# Swapping side chains in a minibinder against thymidylate synthase

The target was thymidylate synthase from an unclassified Sphingomonas.

Target sequence: MLIHRQGEWLSAVIGSQSVMMSTETGNYLSLSRIGSRIWELIAQPISLSALCDRLMQDFDVHPDLCRTEVEAFLQALVKHQAVSLSSAAG

Starting binder sequence: MSNVEKMLKAFLEVLEGELDGFSKDEEPRPIPDDFTLEDFYELVGLFSDDMDEIEEAREIAKEEASKAKSPRAKSVIRIVYALRFINKVLQ

Computed backbone of the complex, before any changes:
Amino acid sequence: MLIHRQGEWLSAVIGSQSVMMSTETGNYLSLSRIGSRIWELIAQPISLSALCDRLMQDFDVHPDLCRTEVEAFLQALVKHQAVSLSSAAG
Amino acid sequence: MSNVEKMLKAFLEVLEGELDGFSKDEEPRPIPDDFTLEDFYELVGLFSDDMDEIEEAREIAKEEASKAKSPRAKSVIRIVYALRFINKVLQ
Repeated sequence: MLIHRQGEWLSAVIGSQSVMMSTETGNYLSLSRIGSRIWELIAQPISLSALCDRLMQDFDVHPDLCRTEVEAFLQALVKHQAVSLSSAAG
Repeated sequence: MSNVEKMLKAFLEVLEGELDGFSKDEEPRPIPDDFTLEDFYELVGLFSDDMDEIEEAREIAKEEASKAKSPRAKSVIRIVYALRFINKVLQ
């Protein structure tokens, strides 16, 4: 499974967090410290397992909890059309 | 409420709320769709007296906004560049 950024989004850092602003809708989302890191890491397509590996390097989180939390966050971004998920299997 | 007041409030709310983990069910929030370069000056001017840096940031925001086709996209770009400037100043 590959994670792709989708839509027209610009971001700005605010302290340890970020905001993502859509030039298409004129709405914004705020991103936590970890959410901001996820957004940065998916600037190029990346697999879920690679993303979780990178987050575990940057944060002290248990692998099972990391995957569950990352999947929930990605579904929120899919809901808001900031991310799409594709199968790498042909 | 003016565009500058709206964006200043939004900026402070994000800064104050940084203790949360993942924002899983957050609904998107609207931003002004008519934010001007004059609004840009007013907002960034609250955080800096360095007119050379402000003018440089304004020219970048103006150039990037000129590439956008819709007034909404232009407004968003001006806001994003204002926030990026403010964050740089506060570091």

All structures and binding changes described here came from computational modelling of the interface, and none was measured.

## 1. Isoleucine 79 to methionine

Ile79, in the binder's fourth helix, rested against target Met21. For the methionine mutant, predicted affinity fell relative to the starting design, which was kept. Met79 still met the same target residue, so the contacts did not explain the loss.

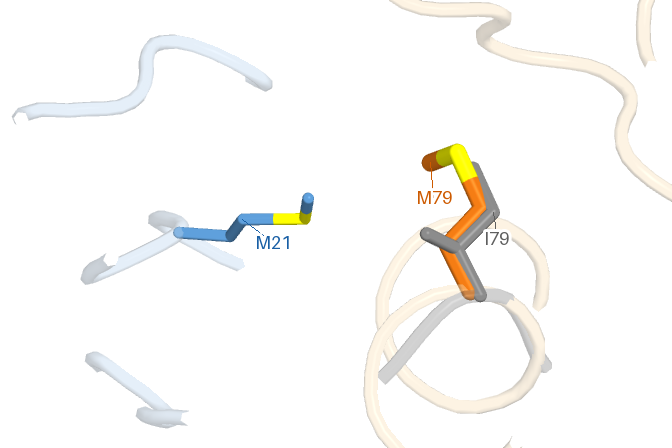
Isoleucine 79 to methionine beside target Met21, with the old side chain gray, the new one orange and the target blue. The close-ups each come from a single predicted structure, whose polar contacts are dashed; the text follows the consensus of the predictions, so the two can differ.

## 2. Phenylalanine 11 to valine

Phe11, in the binder's first helix, lay against target Ile14. Given valine there, modelled binding dropped. Val11 still reached Ile14, but binder Val14 lost touch with target Val19. The smaller side chain probably filled this hydrophobic patch less well.

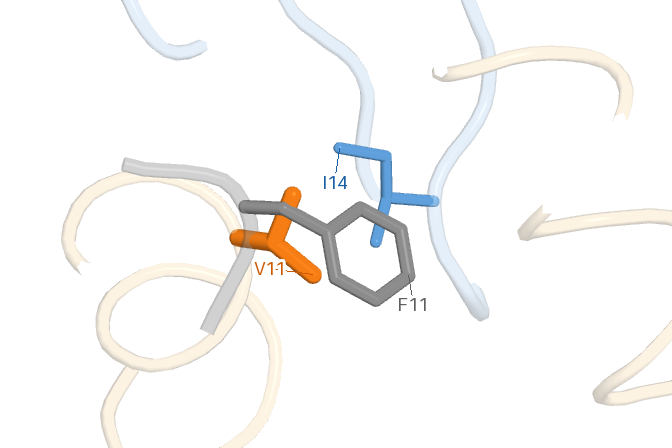
Phenylalanine 11 to valine, with target Ile14.

## 3. Arginine 72 to threonine and valine 80 to phenylalanine

In the fourth helix, binder Arg72 hydrogen-bonded to the backbone of target Glu24 and lay along Thr25 and Gly26, while binder Val80 touched target Leu10 and Met21. The double mutant's predicted binding was weaker than that of the best design so far.

Thr72 only grazed the target. Phe80 added contact with target Ser11 and Ala12, which binder Arg84 lost. The ring may have displaced that arginine, though neither swap was tested alone.

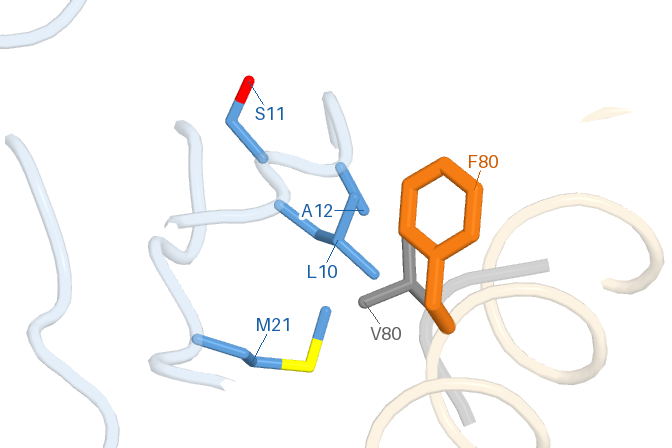
Valine 80 to phenylalanine, with target Leu10, Ser11, Ala12 and Met21.

## 4. Glutamate 27 to aspartate and arginine 72 to phenylalanine

Glu27, in a binder loop, skimmed target Leu29, Lys79 and His80, and binder Arg72 met target Glu24 through Gly26. Computed affinity after these swaps stood far below that of the best design so far.

Asp27 made no lasting contact, and Phe72 covered target Thr23 through Gly26 without the hydrogen bond. Binder Glu26 also lost its backbone bond to target His80, and binder Pro28 parted from target Leu29. Either swap could have contributed.

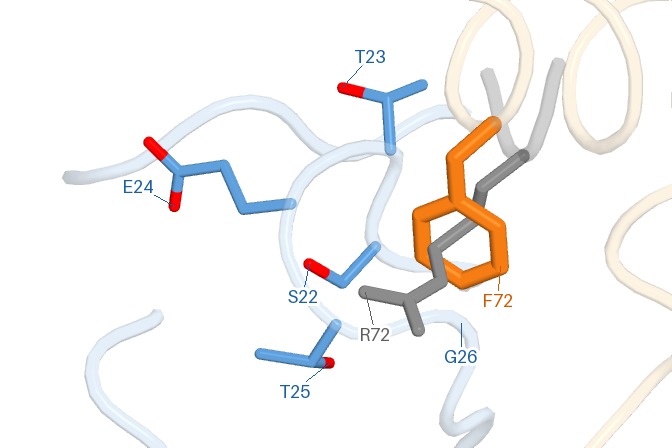
Arginine 72 to phenylalanine, with target Ser22 through Gly26.

## 5. Glutamate 27 to isoleucine

Binder Glu27, with its faint contacts to target Leu29, Lys79 and His80, was next replaced alone. For this mutant, predicted affinity fell. Ile27 found no stable partner. Charges act at a distance, so glutamate may have offered an attraction to target Lys79 that isoleucine could not.

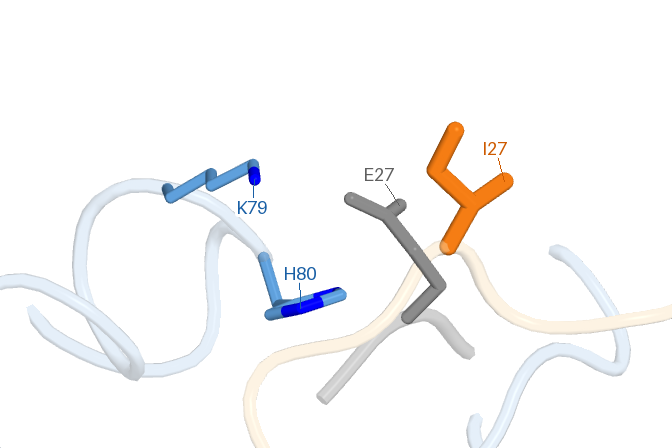
Glutamate 27 to isoleucine, with target Lys79 and His80.

## 6. Arginine 72 to tyrosine

This swap changed only binder Arg72, the hydrogen-bond donor to the backbone of target Glu24. With tyrosine in its place, modelled binding dropped sharply.

Tyr72 stayed against target Thr25 and Gly26 but lacked the bond. Along the same helix, Val76 lost target Ser22 and Arg84 lost target Ala12, suggesting that a rigid ring here disturbed how the helix sat.

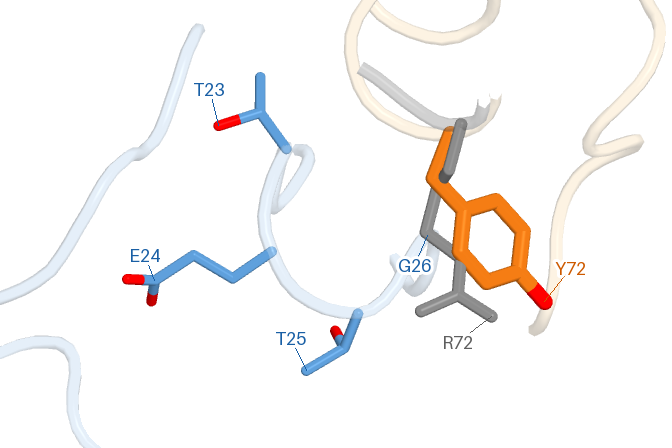
Arginine 72 to tyrosine, with target Thr23 through Gly26.

## 7. Arginine 72 to tyrosine and asparagine 87 to phenylalanine

The same swap beside target Glu24 was paired with one at binder Asn87, which touched target Val13. This mutant's predicted binding was far weaker than that of the best design so far, still the starting sequence.

The binder could not be placed reliably, leaving its new contacts unknown. Tyr72 had been costly alone and may have accounted for the result.

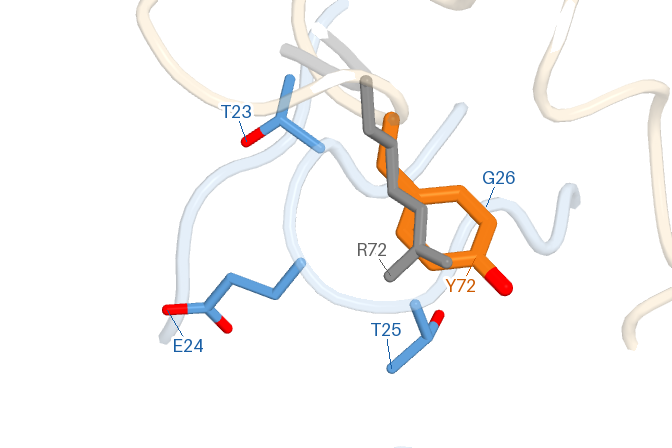
Arginine 72 to tyrosine in the double mutant, with target Thr23 through Gly26.

## 8. Leucine 19 to arginine

Leu19, in a binder loop, only brushed target Gln17. Predicted affinity after the swap to arginine stood above that of the starting design, and this mutant became the best design so far.

Arg19 made backbone hydrogen bonds with target Gln17 and Arg33, and binder Ser23 gained hydrogen bonds with target Ser32. Since so much of this involved backbone, the swap probably helped the loop settle against the target.

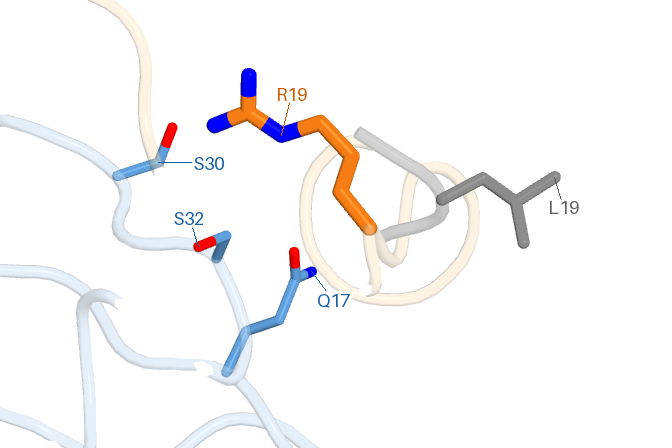
Leucine 19 to arginine, with target Gln17, Ser30 and Ser32.

## 9. Alanine 10 to leucine and isoleucine 31 to valine

Binder Ala10, in the first helix, scarcely reached target Tyr28. Binder Ile31, in a loop, touched target Met21, Gly26 and Tyr28 and shared a backbone hydrogen bond with Gly26. For the double mutant, computed affinity rose, and both swaps were carried forward with Arg19.

Binder Leu10 now leaned on Tyr28. Val31 kept the backbone bond but no longer pressed against Gly26, and binder Asn87 gained a bond to the backbone of target Val13. Better burial of the tyrosine ring was a plausible cause, although neither swap was isolated.

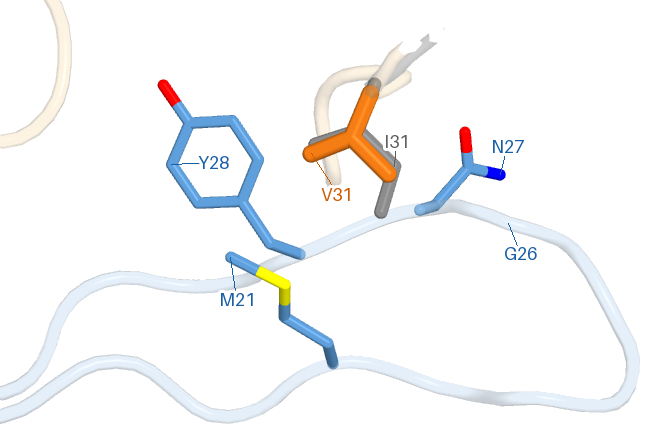
Isoleucine 31 to valine, with target Met21, Gly26, Asn27 and Tyr28.

## 10. Arginine 29 to tyrosine and valine 76 to alanine

Binder loop residue Arg29 lay against target Tyr28, their backbones hydrogen-bonded. Val76, in the fourth helix, sat on target Met21, Ser22 and Thr23. Given both swaps, predicted binding dropped steeply.

Tyr29 lost the bond and hardly met Tyr28, which also lost contact with binder Leu10. Ala76 touched target Met21 and Gly26, and the binder loop's bonds to target His80 disappeared. A loosened loop, an underfilled site or both may have been responsible.

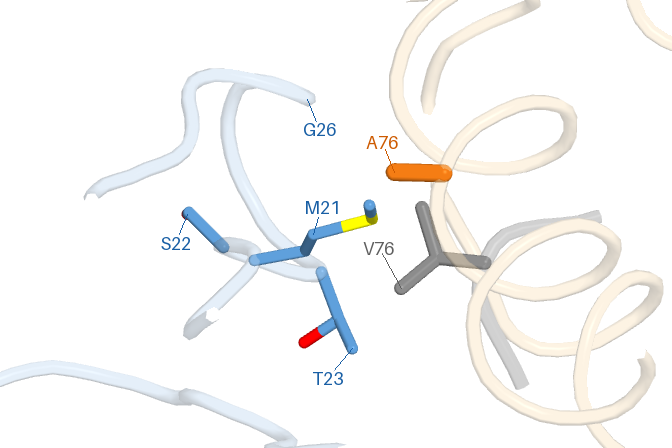
Valine 76 to alanine, with target Met21, Ser22, Thr23 and Gly26.

## 11. Valine 14 to tyrosine

Binder Val14, in the first helix, touched target Ile14 and Val19 and made a backbone hydrogen bond to Gln17. The tyrosine mutant's modelled binding was weaker than that of the best design so far.

Tyr14 kept those contacts and extended to target Tyr28 and Ser30. However, binder Leu15 left target Ile14, and binder Asn87 lost its bond to target Val13. The large ring seemed to gain its reach at the expense of other contacts.

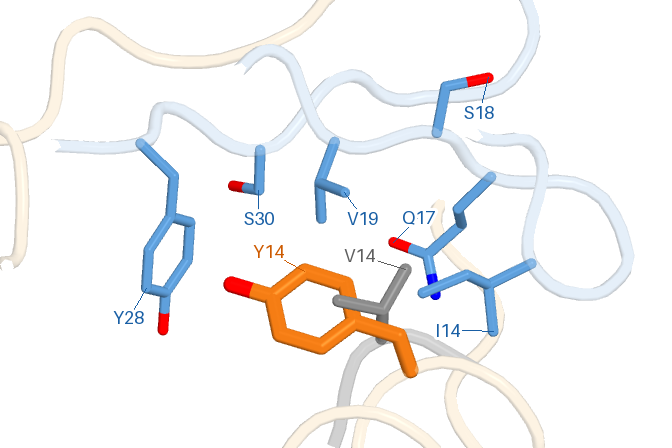
Valine 14 to tyrosine, with target Ile14, Gln17, Val19, Tyr28 and Ser30.

## 12. Leucine 15 to lysine and arginine 72 to leucine

Binder Leu15, in the first helix, rested on target Ile14, and binder Arg72 still bonded to target Glu24. Expected affinity after these swaps stood about level with that of the best design so far, so neither was kept.

Lys15 maintained the Ile14 contact, presumably through its hydrocarbon stem. Leu72 lay along target Thr25 and Gly26 without the hydrogen bond. Unless lysine masked a loss, that bond was dispensable, pointing to shape as the trouble with the earlier rings.

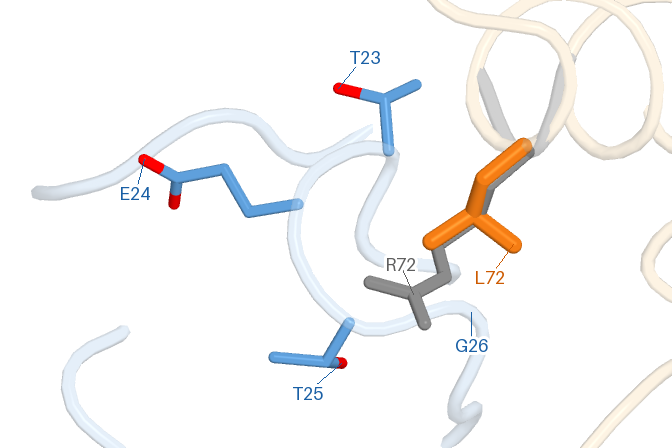
Arginine 72 to leucine, with target Thr23 through Gly26.

## 13. Leucine 10 to arginine and valine 76 to tyrosine

Binder Leu10 covered target Tyr28, and binder Val76 sat on target Met21 through Thr23. For this mutant, predicted affinity fell a long way.

Arg10 only skimmed Tyr28. Tyr76 hydrogen-bonded to the backbone of target Gly26, while binder Val31 lost its own bond there and binder Glu26 lost its bond to target His80. The tyrosine may have competed with the binder loop, but the two swaps' effects could not be separated here.

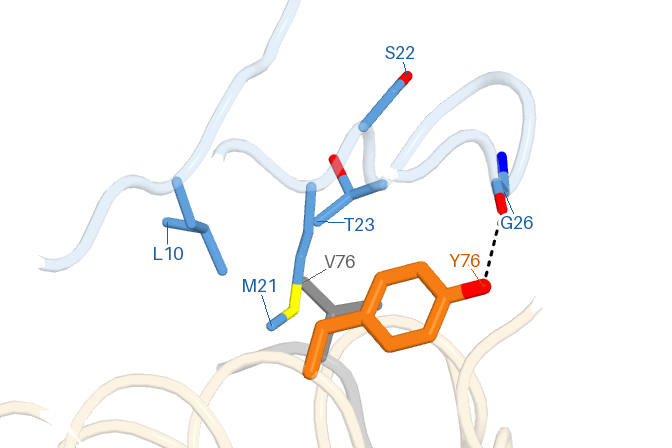
Valine 76 to tyrosine, with target Leu10, Met21, Ser22, Thr23 and Gly26.

## 14. Leucine 10 to aspartate and proline 28 to glycine

Binder Leu10 lay on target Tyr28, while binder loop residue Pro28 nestled among target Asn27, Leu29 and His80. With both replaced, computed binding dropped heavily.

Neither new residue held a contact, and the binder shifted, taking its Phe11 and Val14 off target Ile14. Aspartate is costly to bury and glycine makes a loop more flexible, so either could have unseated it.

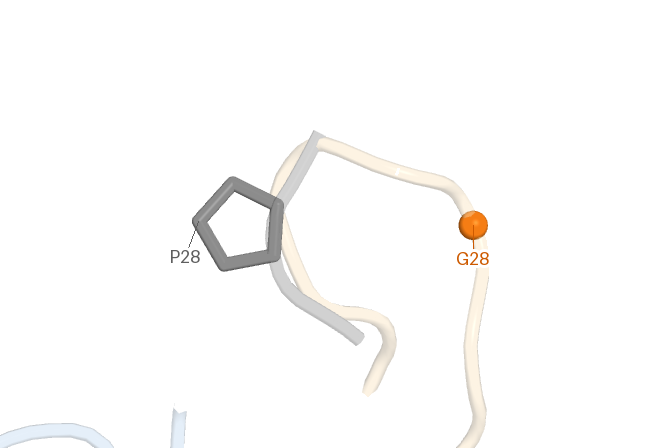
Proline 28 to glycine, with the old binder laid onto the new pose and no target residue near enough to draw.

## 15. Asparagine 87 to glutamate

Binder Asn87, in the fourth helix, touched target Val13 and hydrogen-bonded to the backbones of Val13 and Gly15. The glutamate mutant's predicted binding was roughly on par with that of the best design so far, which was retained.

Glu87 still touched Val13 and bonded to Gly15. Another polar side chain apparently served about as well, even without the bond to Val13.

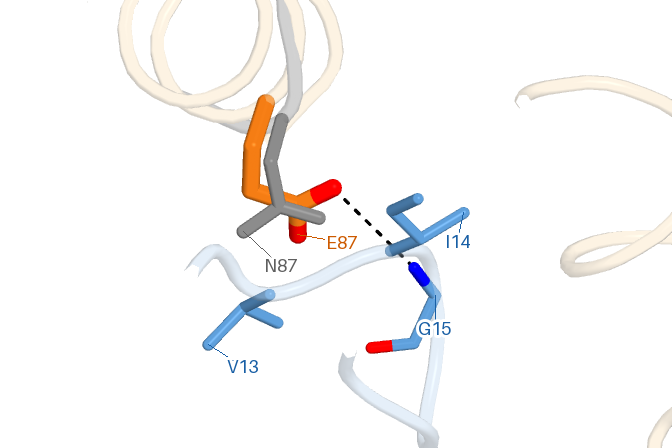
Asparagine 87 to glutamate, with target Val13, Ile14 and Gly15.

## 16. Valine 14 to isoleucine and glycine 17 to alanine

Binder Val14 contacted target Ile14, Gln17 and Val19, and binder loop residue Gly17 grazed Gln17. Modelled affinity after the swaps stood about level with that of the best design so far, and neither was adopted.

The new isoleucine preserved valine's contacts and added target Ser30, while Ala17 remained peripheral. Binder Arg19 gained contacts with target Gln17 and Ser32, to no evident benefit. These modest enlargements probably left the fit much as it was.

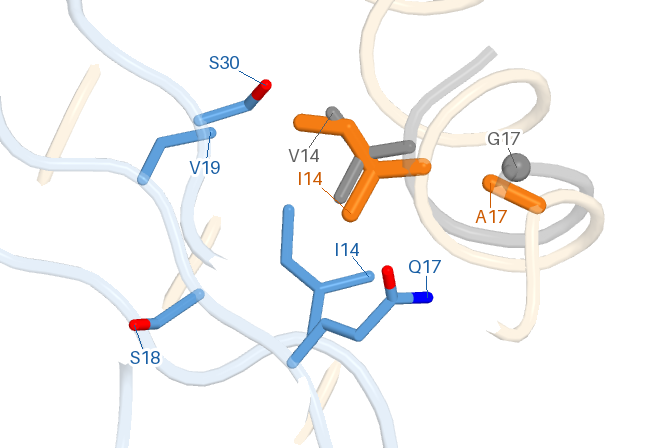
Valine 14 to isoleucine and glycine 17 to alanine, with target Ile14, Gln17, Ser18, Val19 and Ser30.

## 17. Valine 76 to tyrosine

Binder Val76, seated on target Met21, Ser22 and Thr23, was now changed alone. For this mutant, predicted affinity fell far below that of the best design so far.

Tyr76 again bonded to the backbone of target Gly26 but lost Ser22 and Thr23, and binder Ser23 lost its bonds to target Ser32. Tyrosine alone thus sufficed for a large loss, probably because it was too bulky for the site.

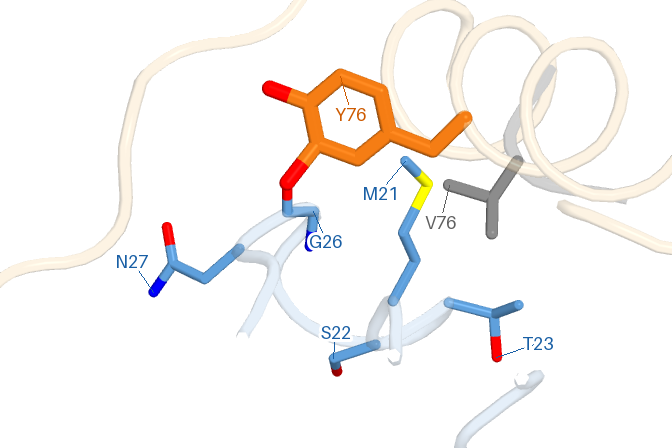
Valine 76 to tyrosine, with target Met21, Ser22, Thr23, Gly26 and Asn27.

## The final design and what the predictions favored

The best design overall was mutant 9, carrying leucine 19 to arginine, alanine 10 to leucine and isoleucine 31 to valine. Its predicted binding was far stronger than the starting design's, and its interface was modelled with confidence.

Final binder sequence: MSNVEKMLKLFLEVLEGERDGFSKDEEPRPVPDDFTLEDFYELVGLFSDDMDEIEEAREIAKEEASKAKSPRAKSVIRIVYALRFINKVLQ

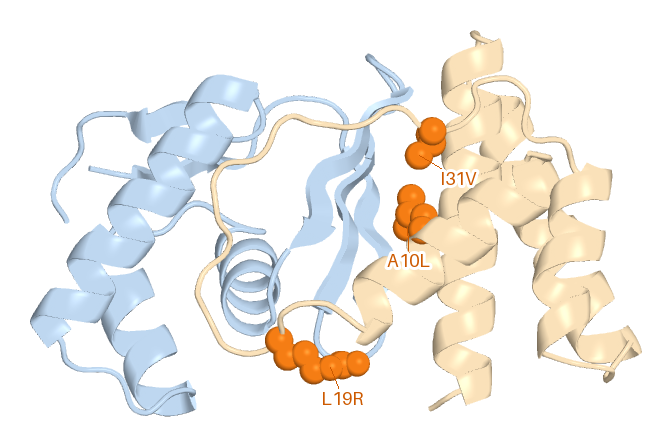
The whole final complex, with the target pale blue, the binder pale orange and side chains that differ from the start as orange spheres.

The predictions favored well-fitted hydrophobic side chains over the target's strand residues Ile14, Val19, Met21 and Tyr28. On the binder, that meant phenylalanine at 11, valine or isoleucine at 14, valine at 76 and isoleucine at 79. Leucine at 10 and valine at 31 were favored as a pair.

They also favored a binder loop held close by hydrogen bonds, many through backbone: Arg19 to target Arg33, Ser23 to target Ser32, Glu26 to target His80, Arg29 to target Tyr28 and Val31 to target Gly26. Binder Glu27 and Pro28 appeared worth keeping, although proline was only replaced alongside another swap. Binder Phe22 lay against helical parts of the target and binder Asp25 formed a salt bridge with target Lys79, but neither was varied. Glutamate at 87 was tolerated, as was lysine at 15 together with leucine at 72.

The predictions argued most clearly against aromatic rings at binder positions 72 and 76, and less strongly against tyrosine at 14. On this target, a bulkier side chain that added contacts of its own tended to fare poorly when established contacts elsewhere gave way.